# Walking a three-helix minibinder across an aromatic patch

A tryptophan in a strand of the target, next to a phenylalanine and a proline in the adjoining loop, gives this binding site its character: broad, flat and greasy. The target is a DUF222 domain-containing protein from Micrococcales, and the sequence shown may be one domain of it. Every structure and every binding outcome described here was computed by a model; none was measured in a laboratory.

Target sequence: MTDLADAVGRAVLTAADVDPEGTLDLDAHLALVRASATAESEVRAILQRSVTAARAGGASWALIGTQLGMTRQAAQQRFGGAVEPTPAGDAERWLGPVTAFDELDELALAGRAGWRTVEAGVLAHRMVRTDTQWEHRRILWRTSLASEEAAGWVVGCRAFPWIYLVRDLGVPVEDAGE

Starting binder sequence: GRFSERFERLAKKFEDAMANGGADDEIEAIFFQIEIALSMAHKNGEDGMLERLLKKLARLMDAYEAYKERRAQ

In silico complex, binder last:
Amino acid sequence: MTDLADAVGRAVLTAADVDPEGTLDLDAHLALVRASATAESEVRAILQRSVTAARAGGASWALIGTQLGMTRQAAQQRFGGAVEPTPAGDAERWLGPVTAFDELDELALAGRAGWRTVEAGVLAHRMVRTDTQWEHRRILWRTSLASEEAAGWVVGCRAFPWIYLVRDLGVPVEDAGE
Amino acid sequence: GRFSERFERLAKKFEDAMANGGADDEIEAIFFQIEIALSMAHKNGEDGMLERLLKKLARLMDAYEAYKERRAQ
Repeated sequence: MTDLADAVGRAVLTAADVDPEGTLDLDAHLALVRASATAESEVRAILQRSVTAARAGGASWALIGTQLGMTRQAAQQRFGGAVEPTPAGDAERWLGPVTAFDELDELALAGRAGWRTVEAGVLAHRMVRTDTQWEHRRILWRTSLASEEAAGWVVGCRAFPWIYLVRDLGVPVEDAGE
Repeated sequence: GRFSERFERLAKKFEDAMANGGADDEIEAIFFQIEIALSMAHKNGEDGMLERLLKKLARLMDAYEAYKERRAQ
């Protein structure tokens, strides 16, 4: 998969502000180390969240192992212990992977099941579960939200350049699922 | 600043990919790099240019949605 590897490489170079054909001084090398370490951490988190979501969606450990080129037992040992305890009073989960171009549809589906965003990560949203349906909206960063607040929107989270707004619809949740 | 300038180069690449009939996944990959550059510009204190860059980001998204609509027909 050269397209994915190229995309990751381009992201790292962008985050480090390094052109690969230029002369690299010590500061550029250290920027690449830092950007690469950040990318590794984020990809690791994406993988764990993807495995956790697949399990919640009914995928067996055997099926997950096949996708990762490992046995059922190895997959379960590596990823099975990372289910986070639900905080007292609220369920939390990560929604993802999502991109700028599909996340709003995914957030809308989660909102009908009572989930609202509280944090945006790389290609993901941390969600909390409530008893009522939520609308989600994404806007660009700006200093005043007066008109949105007058319409009942509150900030769910910020991840520059985006502000994610949520609005409680006050109606009971639908089945989590579709 | 450095990241603001990189944003501008990536914005040009994004526009060129649409002009040349690029595939959606190619164009969306460039958009992800644009988001990274803008985030890094903000993180690194290049705030004096950010309003202009945010407006450009909005125009790029609108252009891409129009591009996708034309291809869906």

The tryptophan is target Trp162, and its neighbours are Phe160 and Pro161. Around them lie target Ala100, Phe101, Val122, Leu123, Leu140 and Trp141, with Arg138 as the charged exception.

The binder is a 73-residue bundle of three helices. In the starting model, helix 2 set Phe31 against Ala100, Phe101 and Trp162, Phe32 against Leu123, and Leu38 against Phe160 and Pro161, while Glu35 hydrogen-bonded to Trp162. Helix 3 added Leu50, Leu54, Leu57, Met61 and Tyr64. Helix 1 worked elsewhere, near the target's N-terminus, where Arg2 and Arg6 formed salt bridges with acidic residues.

Each mutant below was built on the parent sequence, meaning the best design up to that point, and was compared with it.

## 1. Ile36→Val, Leu57→Ala, Lys68→Phe

Binder Ile36, on helix 2, rested against target Ala11, Thr14 and Ala15. Leu57, on helix 3, covered target Pro161 and Trp162. Lys68, near the end of helix 3, touched nothing lasting.

Computed binding went down, so the parent sequence stayed in place. Val36 only grazed Ala11, Ala57 lost its hold on the target, and Phe68 found no partner. The likely reason is lost hydrophobic surface, since two side chains had been shortened, though the mutations were not separated.

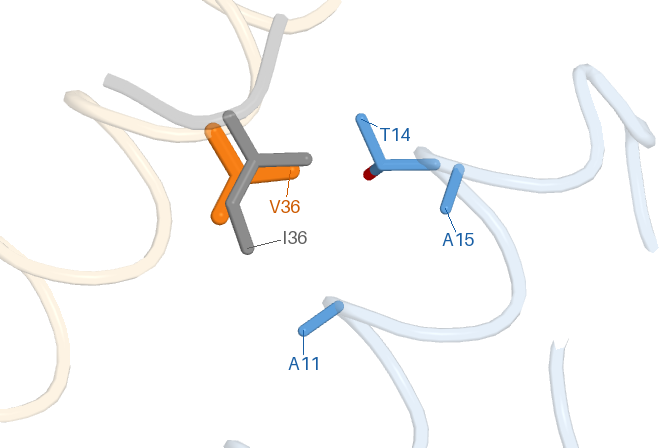
Binder Ile36→Val near target Ala11, Thr14 and Ala15, with the old side chain in gray, the new one in orange and the target's residues in blue. Only one of the repeated predictions is pictured each time, with dashes for its possible hydrogen bonds; only those that persist from model to model count as bonds in the text.

## 2. Arg6→Tyr, Leu38→Arg, Leu50→Gly

Binder Arg6, on helix 1, lay against target Thr14 and Asp17 and formed salt bridges with Asp17 and Asp19. Leu38, on helix 2, covered Phe160 and Pro161, and Leu50, on helix 3, also met Phe160.

This mutant came out far behind in the prediction, and the parent sequence was kept. The model could not place it reliably, so its new contacts are unknown. A plausible cause is the charge brought to a greasy surface by Arg38, but the other two mutations may have contributed.

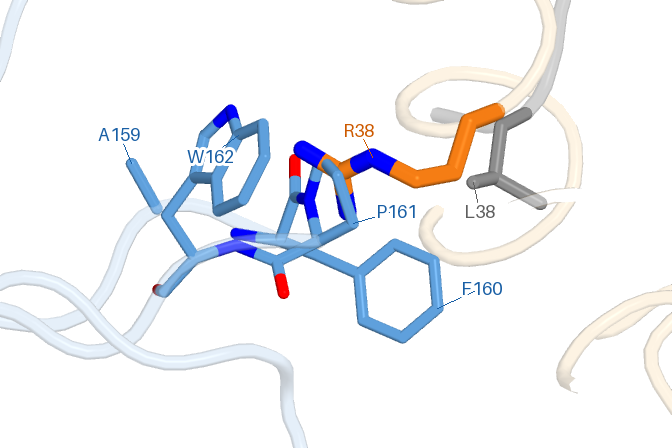
Binder Leu38→Arg laid onto the parent's pose, near target Ala159, Phe160, Pro161 and Trp162.

## 3. Phe32→Trp, Leu57→Asn, Glu65→Ile

Binder Phe32, on helix 2, sat against target Leu123. Leu57 covered Pro161 and Trp162, as before, and Glu65 on helix 3 had no lasting contact.

Predicted binding was much weaker, and the parent sequence carried on. Again the model gave no trustworthy placement. Asn57 put a polar amide where a greasy side chain had faced Pro161 and Trp162, which may be part of the problem; the larger Trp32 cannot be ruled out as another part.

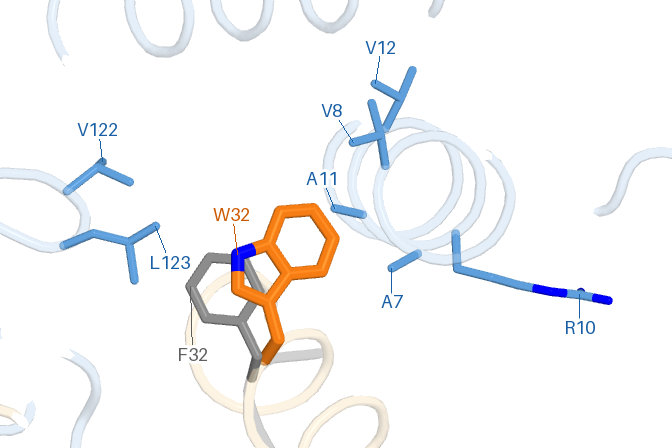
Binder Phe32→Trp laid onto the parent's pose, near target Val122, Leu123 and residues of the N-terminal segment, including Arg10 and Ala11.

## 4. Met61→Leu, Tyr64→Lys

Both residues sit on helix 3. Binder Met61 rested against target Trp162, and Tyr64 against target Phe101.

The pair was predicted to be harmless, leaving binding about where it had been, and the parent sequence was retained. Leu61 moved its contact from Trp162 to Phe101, while Lys64 stayed against Phe101. The probable explanation is that both new side chains still offered hydrocarbon to the aromatic surface, since lysine carries a long aliphatic stretch before its charge.

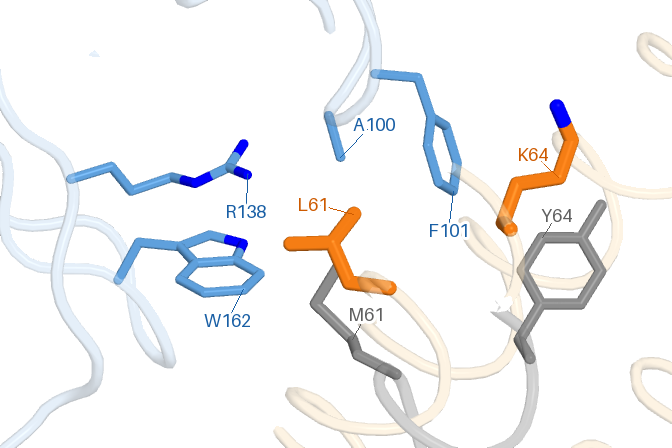
Binder Met61→Leu and Tyr64→Lys near target Ala100, Phe101, Arg138 and Trp162.

## 5. Leu10→Phe, Glu35→Arg, Leu57→Ile

Binder Leu10, on helix 1, just reached target Thr14. Glu35, on helix 2, hydrogen-bonded to Trp162, and Leu57 covered Pro161 and Trp162.

Computed binding fell a long way, and the parent sequence remained. The binder shifted on the target. Arg35 only skimmed Val122, Phe160, Pro161 and Trp162 without the hydrogen bond, Ile57 grazed Leu140, and Phe10 stayed at the margin. Phe32 exchanged Leu123 for Val122. Swapping a negative charge for a positive one beside Trp162 may have cost the design its anchor there, though Ile57 changed at the same time.

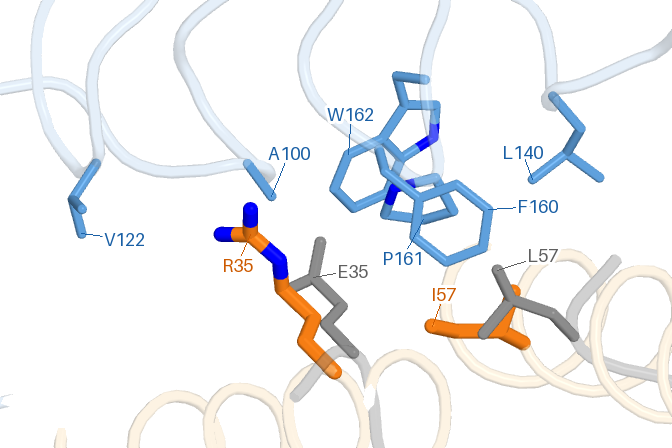
Binder Glu35→Arg and Leu57→Ile near target Ala100, Val122, Leu140, Phe160, Pro161 and Trp162.

## 6. Gln33→Glu, Leu57→Ala

Binder Gln33, on helix 2, lay against target Arg10, and Leu57 held its usual place over Pro161 and Trp162.

The mutant came out behind in the prediction, so the parent sequence stood. Glu33 did form a salt bridge with Arg10 and a hydrogen bond with Thr14, as its charge would allow. Ala57, however, no longer touched the target, and Phe32 and Leu38 lost their contacts with Leu123 and Phe160. One reading is that new polar contacts near the N-terminus did not repay the lost greasy ones.

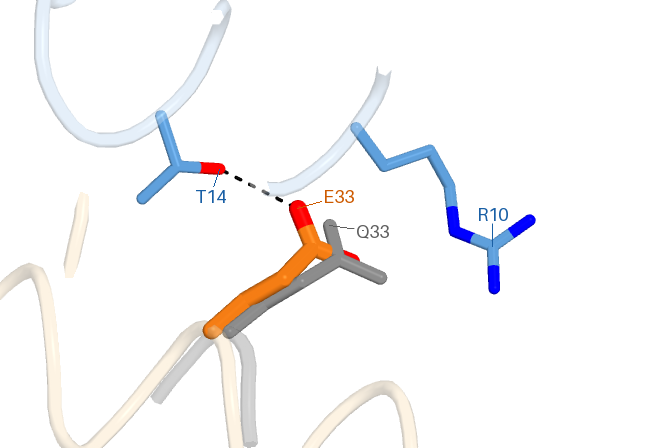
Binder Gln33→Glu near target Arg10 and Thr14.

## 7. Leu38→Ala, Met40→Gln

Both mutations fall on helix 2. Binder Leu38 covered target Phe160 and Pro161, and Met40 just met Ala15.

Computed binding went up, and this mutant became the new parent sequence. Ala38 still rested against Phe160 but not Pro161, Gln40 left the target, and Leu57 lost its contact with Trp162. The contact list, if anything, shrank, so it does not explain the gain. It does show that a small nonpolar side chain could keep company with Phe160.

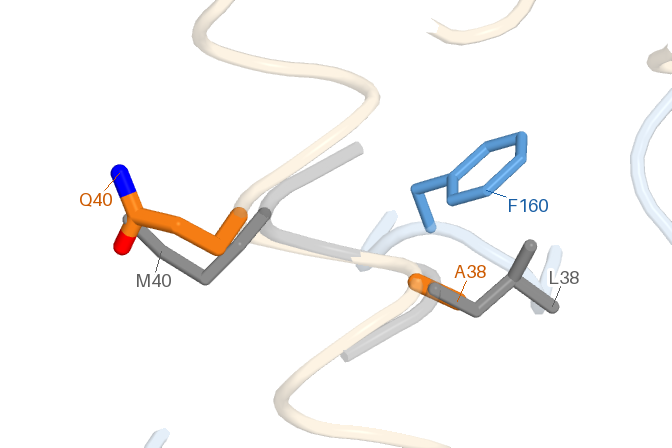
Binder Leu38→Ala and Met40→Gln near target Phe160, with the old binder laid onto the new pose.

## 8. Arg6→Tyr, Ile30→Gln

In the new parent sequence, binder Arg6 no longer had a lasting contact with the target. Ile30, on helix 2, had none either.

Even so, the mutant was predicted to be very harmful, and the parent sequence was kept. The model had no dependable placement to offer. Since neither original residue touched the target, the contacts cannot say why. Gln30 did replace a greasy side chain with a polar one, which might have disturbed the binder itself.

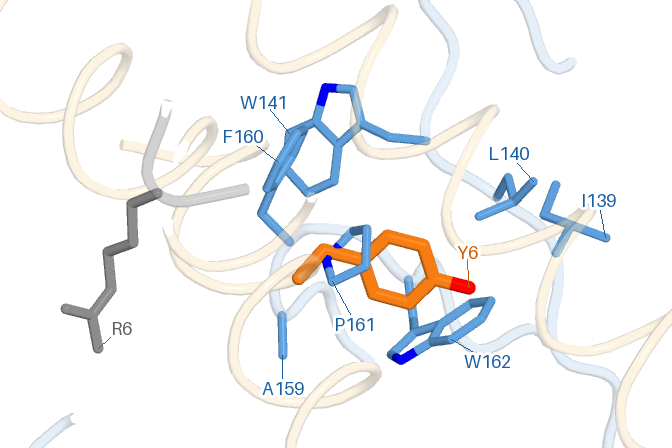
Binder Arg6→Tyr laid onto the parent's pose, near target Leu140, Trp141, Phe160, Pro161 and Trp162.

## 9. Glu28→Phe, Leu50→Tyr

Binder Glu28, at the start of helix 2, lay against target Phe101. Leu50, on helix 3, lay against Phe160.

Predicted binding was weaker, and the parent sequence went forward unchanged. Yet the contacts looked richer: Phe28 kept Phe101, binder Phe14 joined it there, and Tyr50 touched Phe160 and Trp141, with a hydrogen bond to the latter. Nothing in these contacts accounts for the drop, a useful reminder that more contacts need not mean a better prediction.

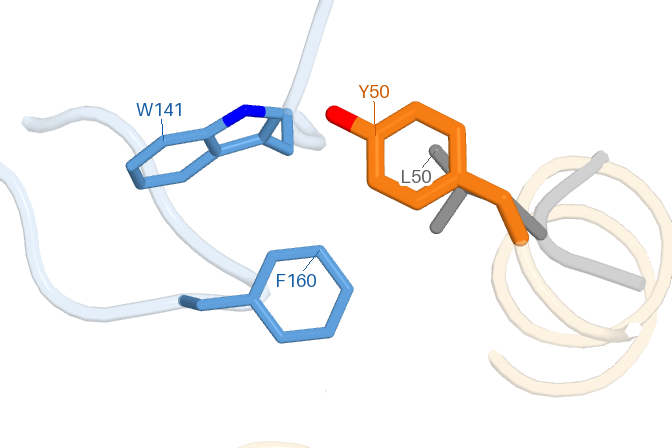
Binder Leu50→Tyr near target Trp141 and Phe160, with the old binder laid onto the new pose.

## 10. Arg9→Tyr, Ser39→Thr, Met61→Gln

Binder Arg9, on helix 1, had no lasting contact. Ser39, on helix 2, brushed target Phe160, and Met61, on helix 3, rested against Phe101 and Trp162.

The mutant fell far behind in the prediction, leaving the parent sequence as it was. The pose moved. Thr39 hydrogen-bonded to the backbone of Phe160, and Gln61 to Arg138, but Gln61 kept only Phe101 and gave up Trp162. A polar amide is probably a poorer partner for Trp162 than methionine, though three mutations share this result.

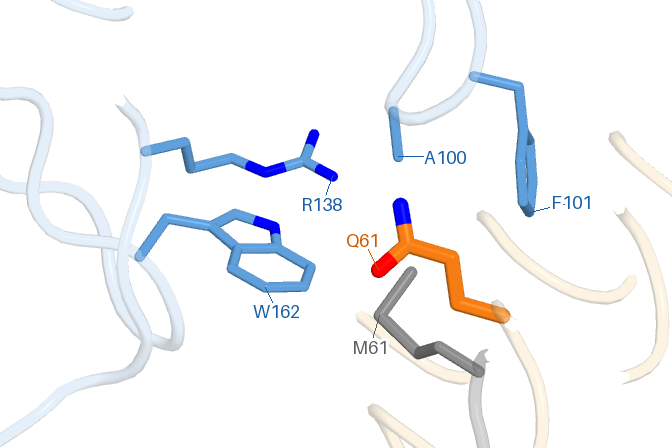
Binder Met61→Gln near target Ala100, Phe101, Arg138 and Trp162.

## 11. Ser39→Ala, Glu51→Pro, Ala58→Gly

Binder Ser39 brushed target Phe160. On helix 3, Glu51 had no lasting contact, and Ala58 came just within reach of Leu140.

This mutant came out ahead in the prediction and became the parent sequence. The three replaced positions touched the target much as before. The difference lay around them: the pose shifted, Leu54 gained Pro161, and Leu57 regained Trp162. That extra greasy contact may explain the improvement, but which mutation prompted the shift remains unknown.

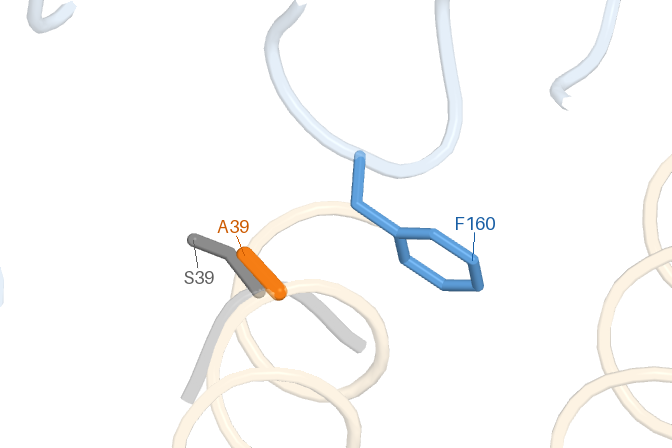
Binder Ser39→Ala near target Phe160, with the old binder laid onto the new pose.

## 12. Phe32→Val, Ile36→Asn, His42→Met

All three positions are on helix 2. Binder Phe32 rested against target Leu123, Ile36 no longer had a lasting contact in this parent sequence, and His42 lay against Trp141 and Phe160.

Computed binding dropped sharply, and the parent sequence was retained. Met42 kept both of its aromatic partners, but Val32 only grazed Leu123. With the pose shifted, Leu54 traded Phe160 and Pro161 for Leu140, and Leu57 lost Trp162. The likely cost was hydrophobic cover over the central patch; which mutation started it is unclear.

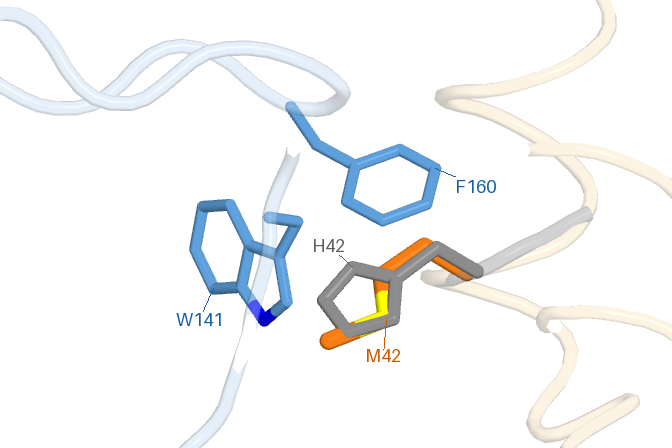
Binder His42→Met near target Trp141 and Phe160, with the old binder laid onto the new pose.

## 13. Phe32→Met, Leu50→Ala

Binder Phe32 met target Leu123, and Leu50 met target Phe160.

The pair was predicted to be harmful, and the parent sequence stayed. Met32 still rested against Leu123, but Ala50 no longer reached the target, and the pose shifted. The shortened side chain at position 50 is a reasonable suspect, because contact with Phe160 disappeared there.

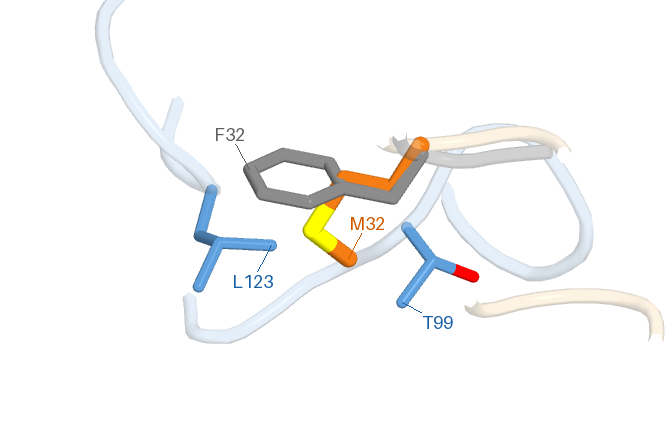
Binder Phe32→Met near target Thr99 and Leu123, with the old binder laid onto the new pose.

## 14. Gln33→Met, Ile36→His

Neither binder residue, both on helix 2, had a lasting contact with the target in the parent sequence.

Predicted binding was weaker, so the parent sequence was kept. Met33 and His36 made no lasting contacts either, although the pose moved. The contacts offer no explanation.

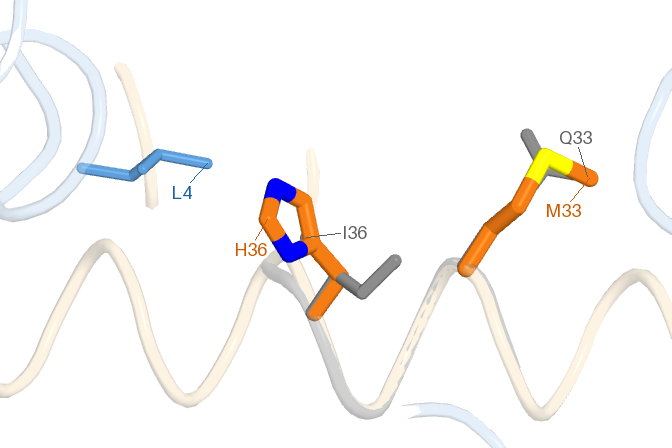
Binder Gln33→Met and Ile36→His near target Leu4, with the old binder laid onto the new pose.

## 15. Phe32→Leu, Glu35→Met, Lys43→Tyr

On helix 2, binder Phe32 rested against target Leu123, Glu35 hydrogen-bonded to Trp162, and Lys43 had no lasting contact.

The mutant came out far behind in the prediction, and the parent sequence continued. Met35 lay against Ala100 and Trp162 but could not replace the carboxylate's hydrogen bond. Leu32 merely skimmed Val122, and Tyr43 skimmed Phe160. The pose shifted, costing Phe31 its contact with Trp162, Ala38 its contact with Phe160, and Leu54 its contact with Pro161. Losing the polar anchor may have mattered, alongside the smaller side chain at position 32.

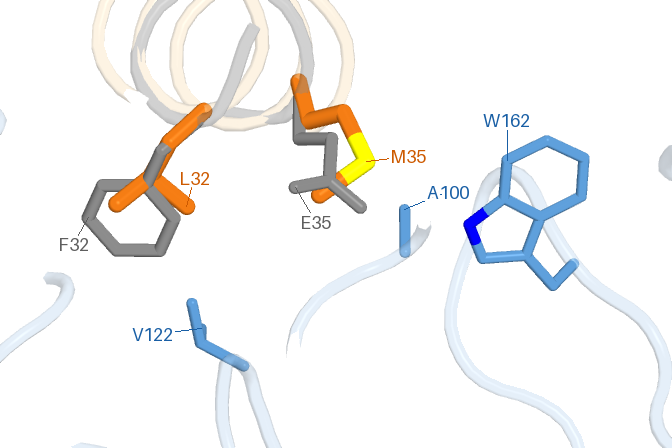
Binder Glu35→Met and Phe32→Leu near target Ala100, Val122 and Trp162, with the old binder laid onto the new pose.

## 16. Phe31→Arg, Ala39→Trp, Leu50→Glu

Binder Phe31, on helix 2, covered target Ala100, Phe101 and Trp162. Ala39 brushed Phe160, and Leu50 rested against it.

Computed binding went down steeply, and the parent sequence was unchanged. No reliable placement emerged. Two greasy contact residues had become charged, a poor match for this patch and a likely contributor, with the bulky Trp39 as a further unknown.

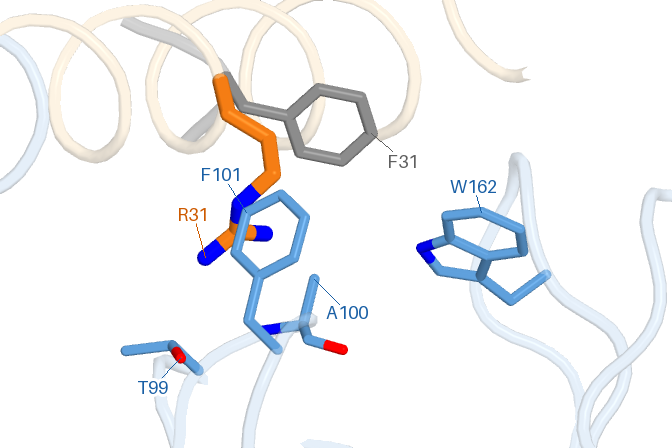
Binder Phe31→Arg laid onto the parent's pose, near target Thr99, Ala100, Phe101 and Trp162.

## 17. Glu28→Met, Gln33→Asn, Glu35→Ile

Binder Glu28 lay against target Phe101, Gln33 had no lasting contact, and Glu35 hydrogen-bonded to Trp162.

The mutant was predicted to be severely harmful, and the parent sequence held. The model could not settle its position. Ile35 cannot make a side-chain hydrogen bond, so the loss of that link to Trp162 is a fair suspicion, not an isolated cause.

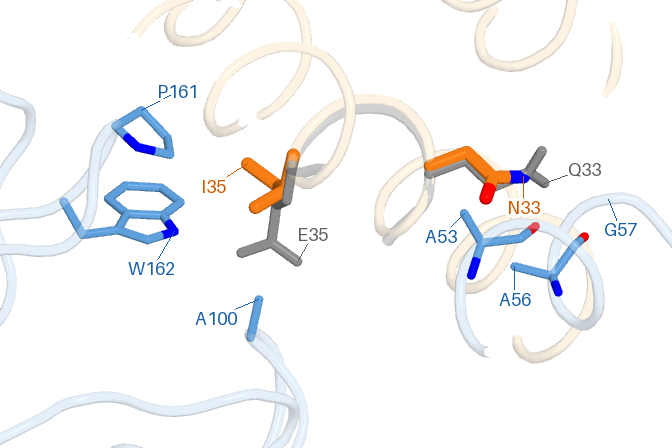
Binder Glu35→Ile and Gln33→Asn laid onto the parent's pose, near target Ala53, Ala56, Gly57, Ala100, Pro161 and Trp162.

## What this target wants from a binder

The best design overall was the mutant from section 11, which also carries the two mutations from section 7.

Best binder sequence: GRFSERFERLAKKFEDAMANGGADDEIEAIFFQIEIAAAQAHKNGEDGMLPRLLKKLGRLMDAYEAYKERRAQ

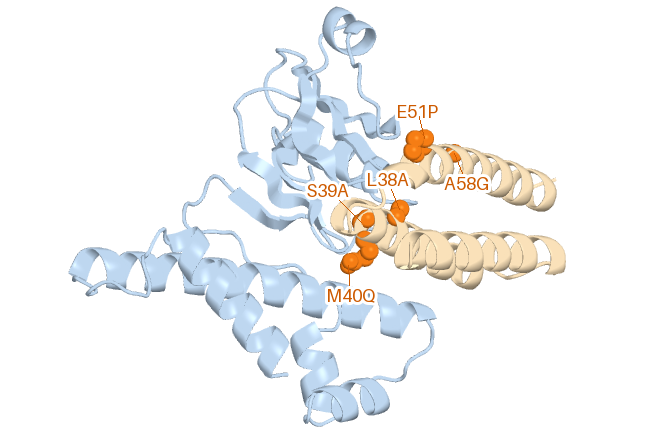
The whole complex, with the target in pale blue, the binder in pale orange, and the side chains that differ from the starting design as orange spheres.

The predictions favor a greasy binder face over target Phe101, Phe160, Pro161 and Trp162, with one well-placed acid. On helix 2, Phe31 spans Ala100, Phe101 and Trp162, and Phe32 meets Leu123. Every replacement tried at position 32, whether larger or smaller, belonged to a mutant that ranked lower. Glu35 supplies the hydrogen bond to Trp162; mutants with arginine, methionine or isoleucine there all fell far behind.

On helix 3, leucine is favored at positions 50 and 57, where every mutant with a substitution did worse. Leu54, never mutated, bridges Trp141, Phe160 and Pro161. Position 61 seems to accept methionine or leucine, and position 64 tyrosine or lysine, whereas glutamine at 61 appeared in a much weaker mutant.

Beside Phe160, small and nonpolar looks best: alanine at 38 and 39 came with the improvements, while Arg38, Thr39 and Trp39 came with large losses. The N-terminal contacts of the starting design are absent from the best one, so they seem dispensable in the prediction.

What to avoid, then, is charge pointed at the aromatic patch, shortened leucines on helix 3, and any trade of Glu35 for a greasy or positive residue. Since mutations always arrived in groups, each of these lessons is a strong hint, not an isolated proof.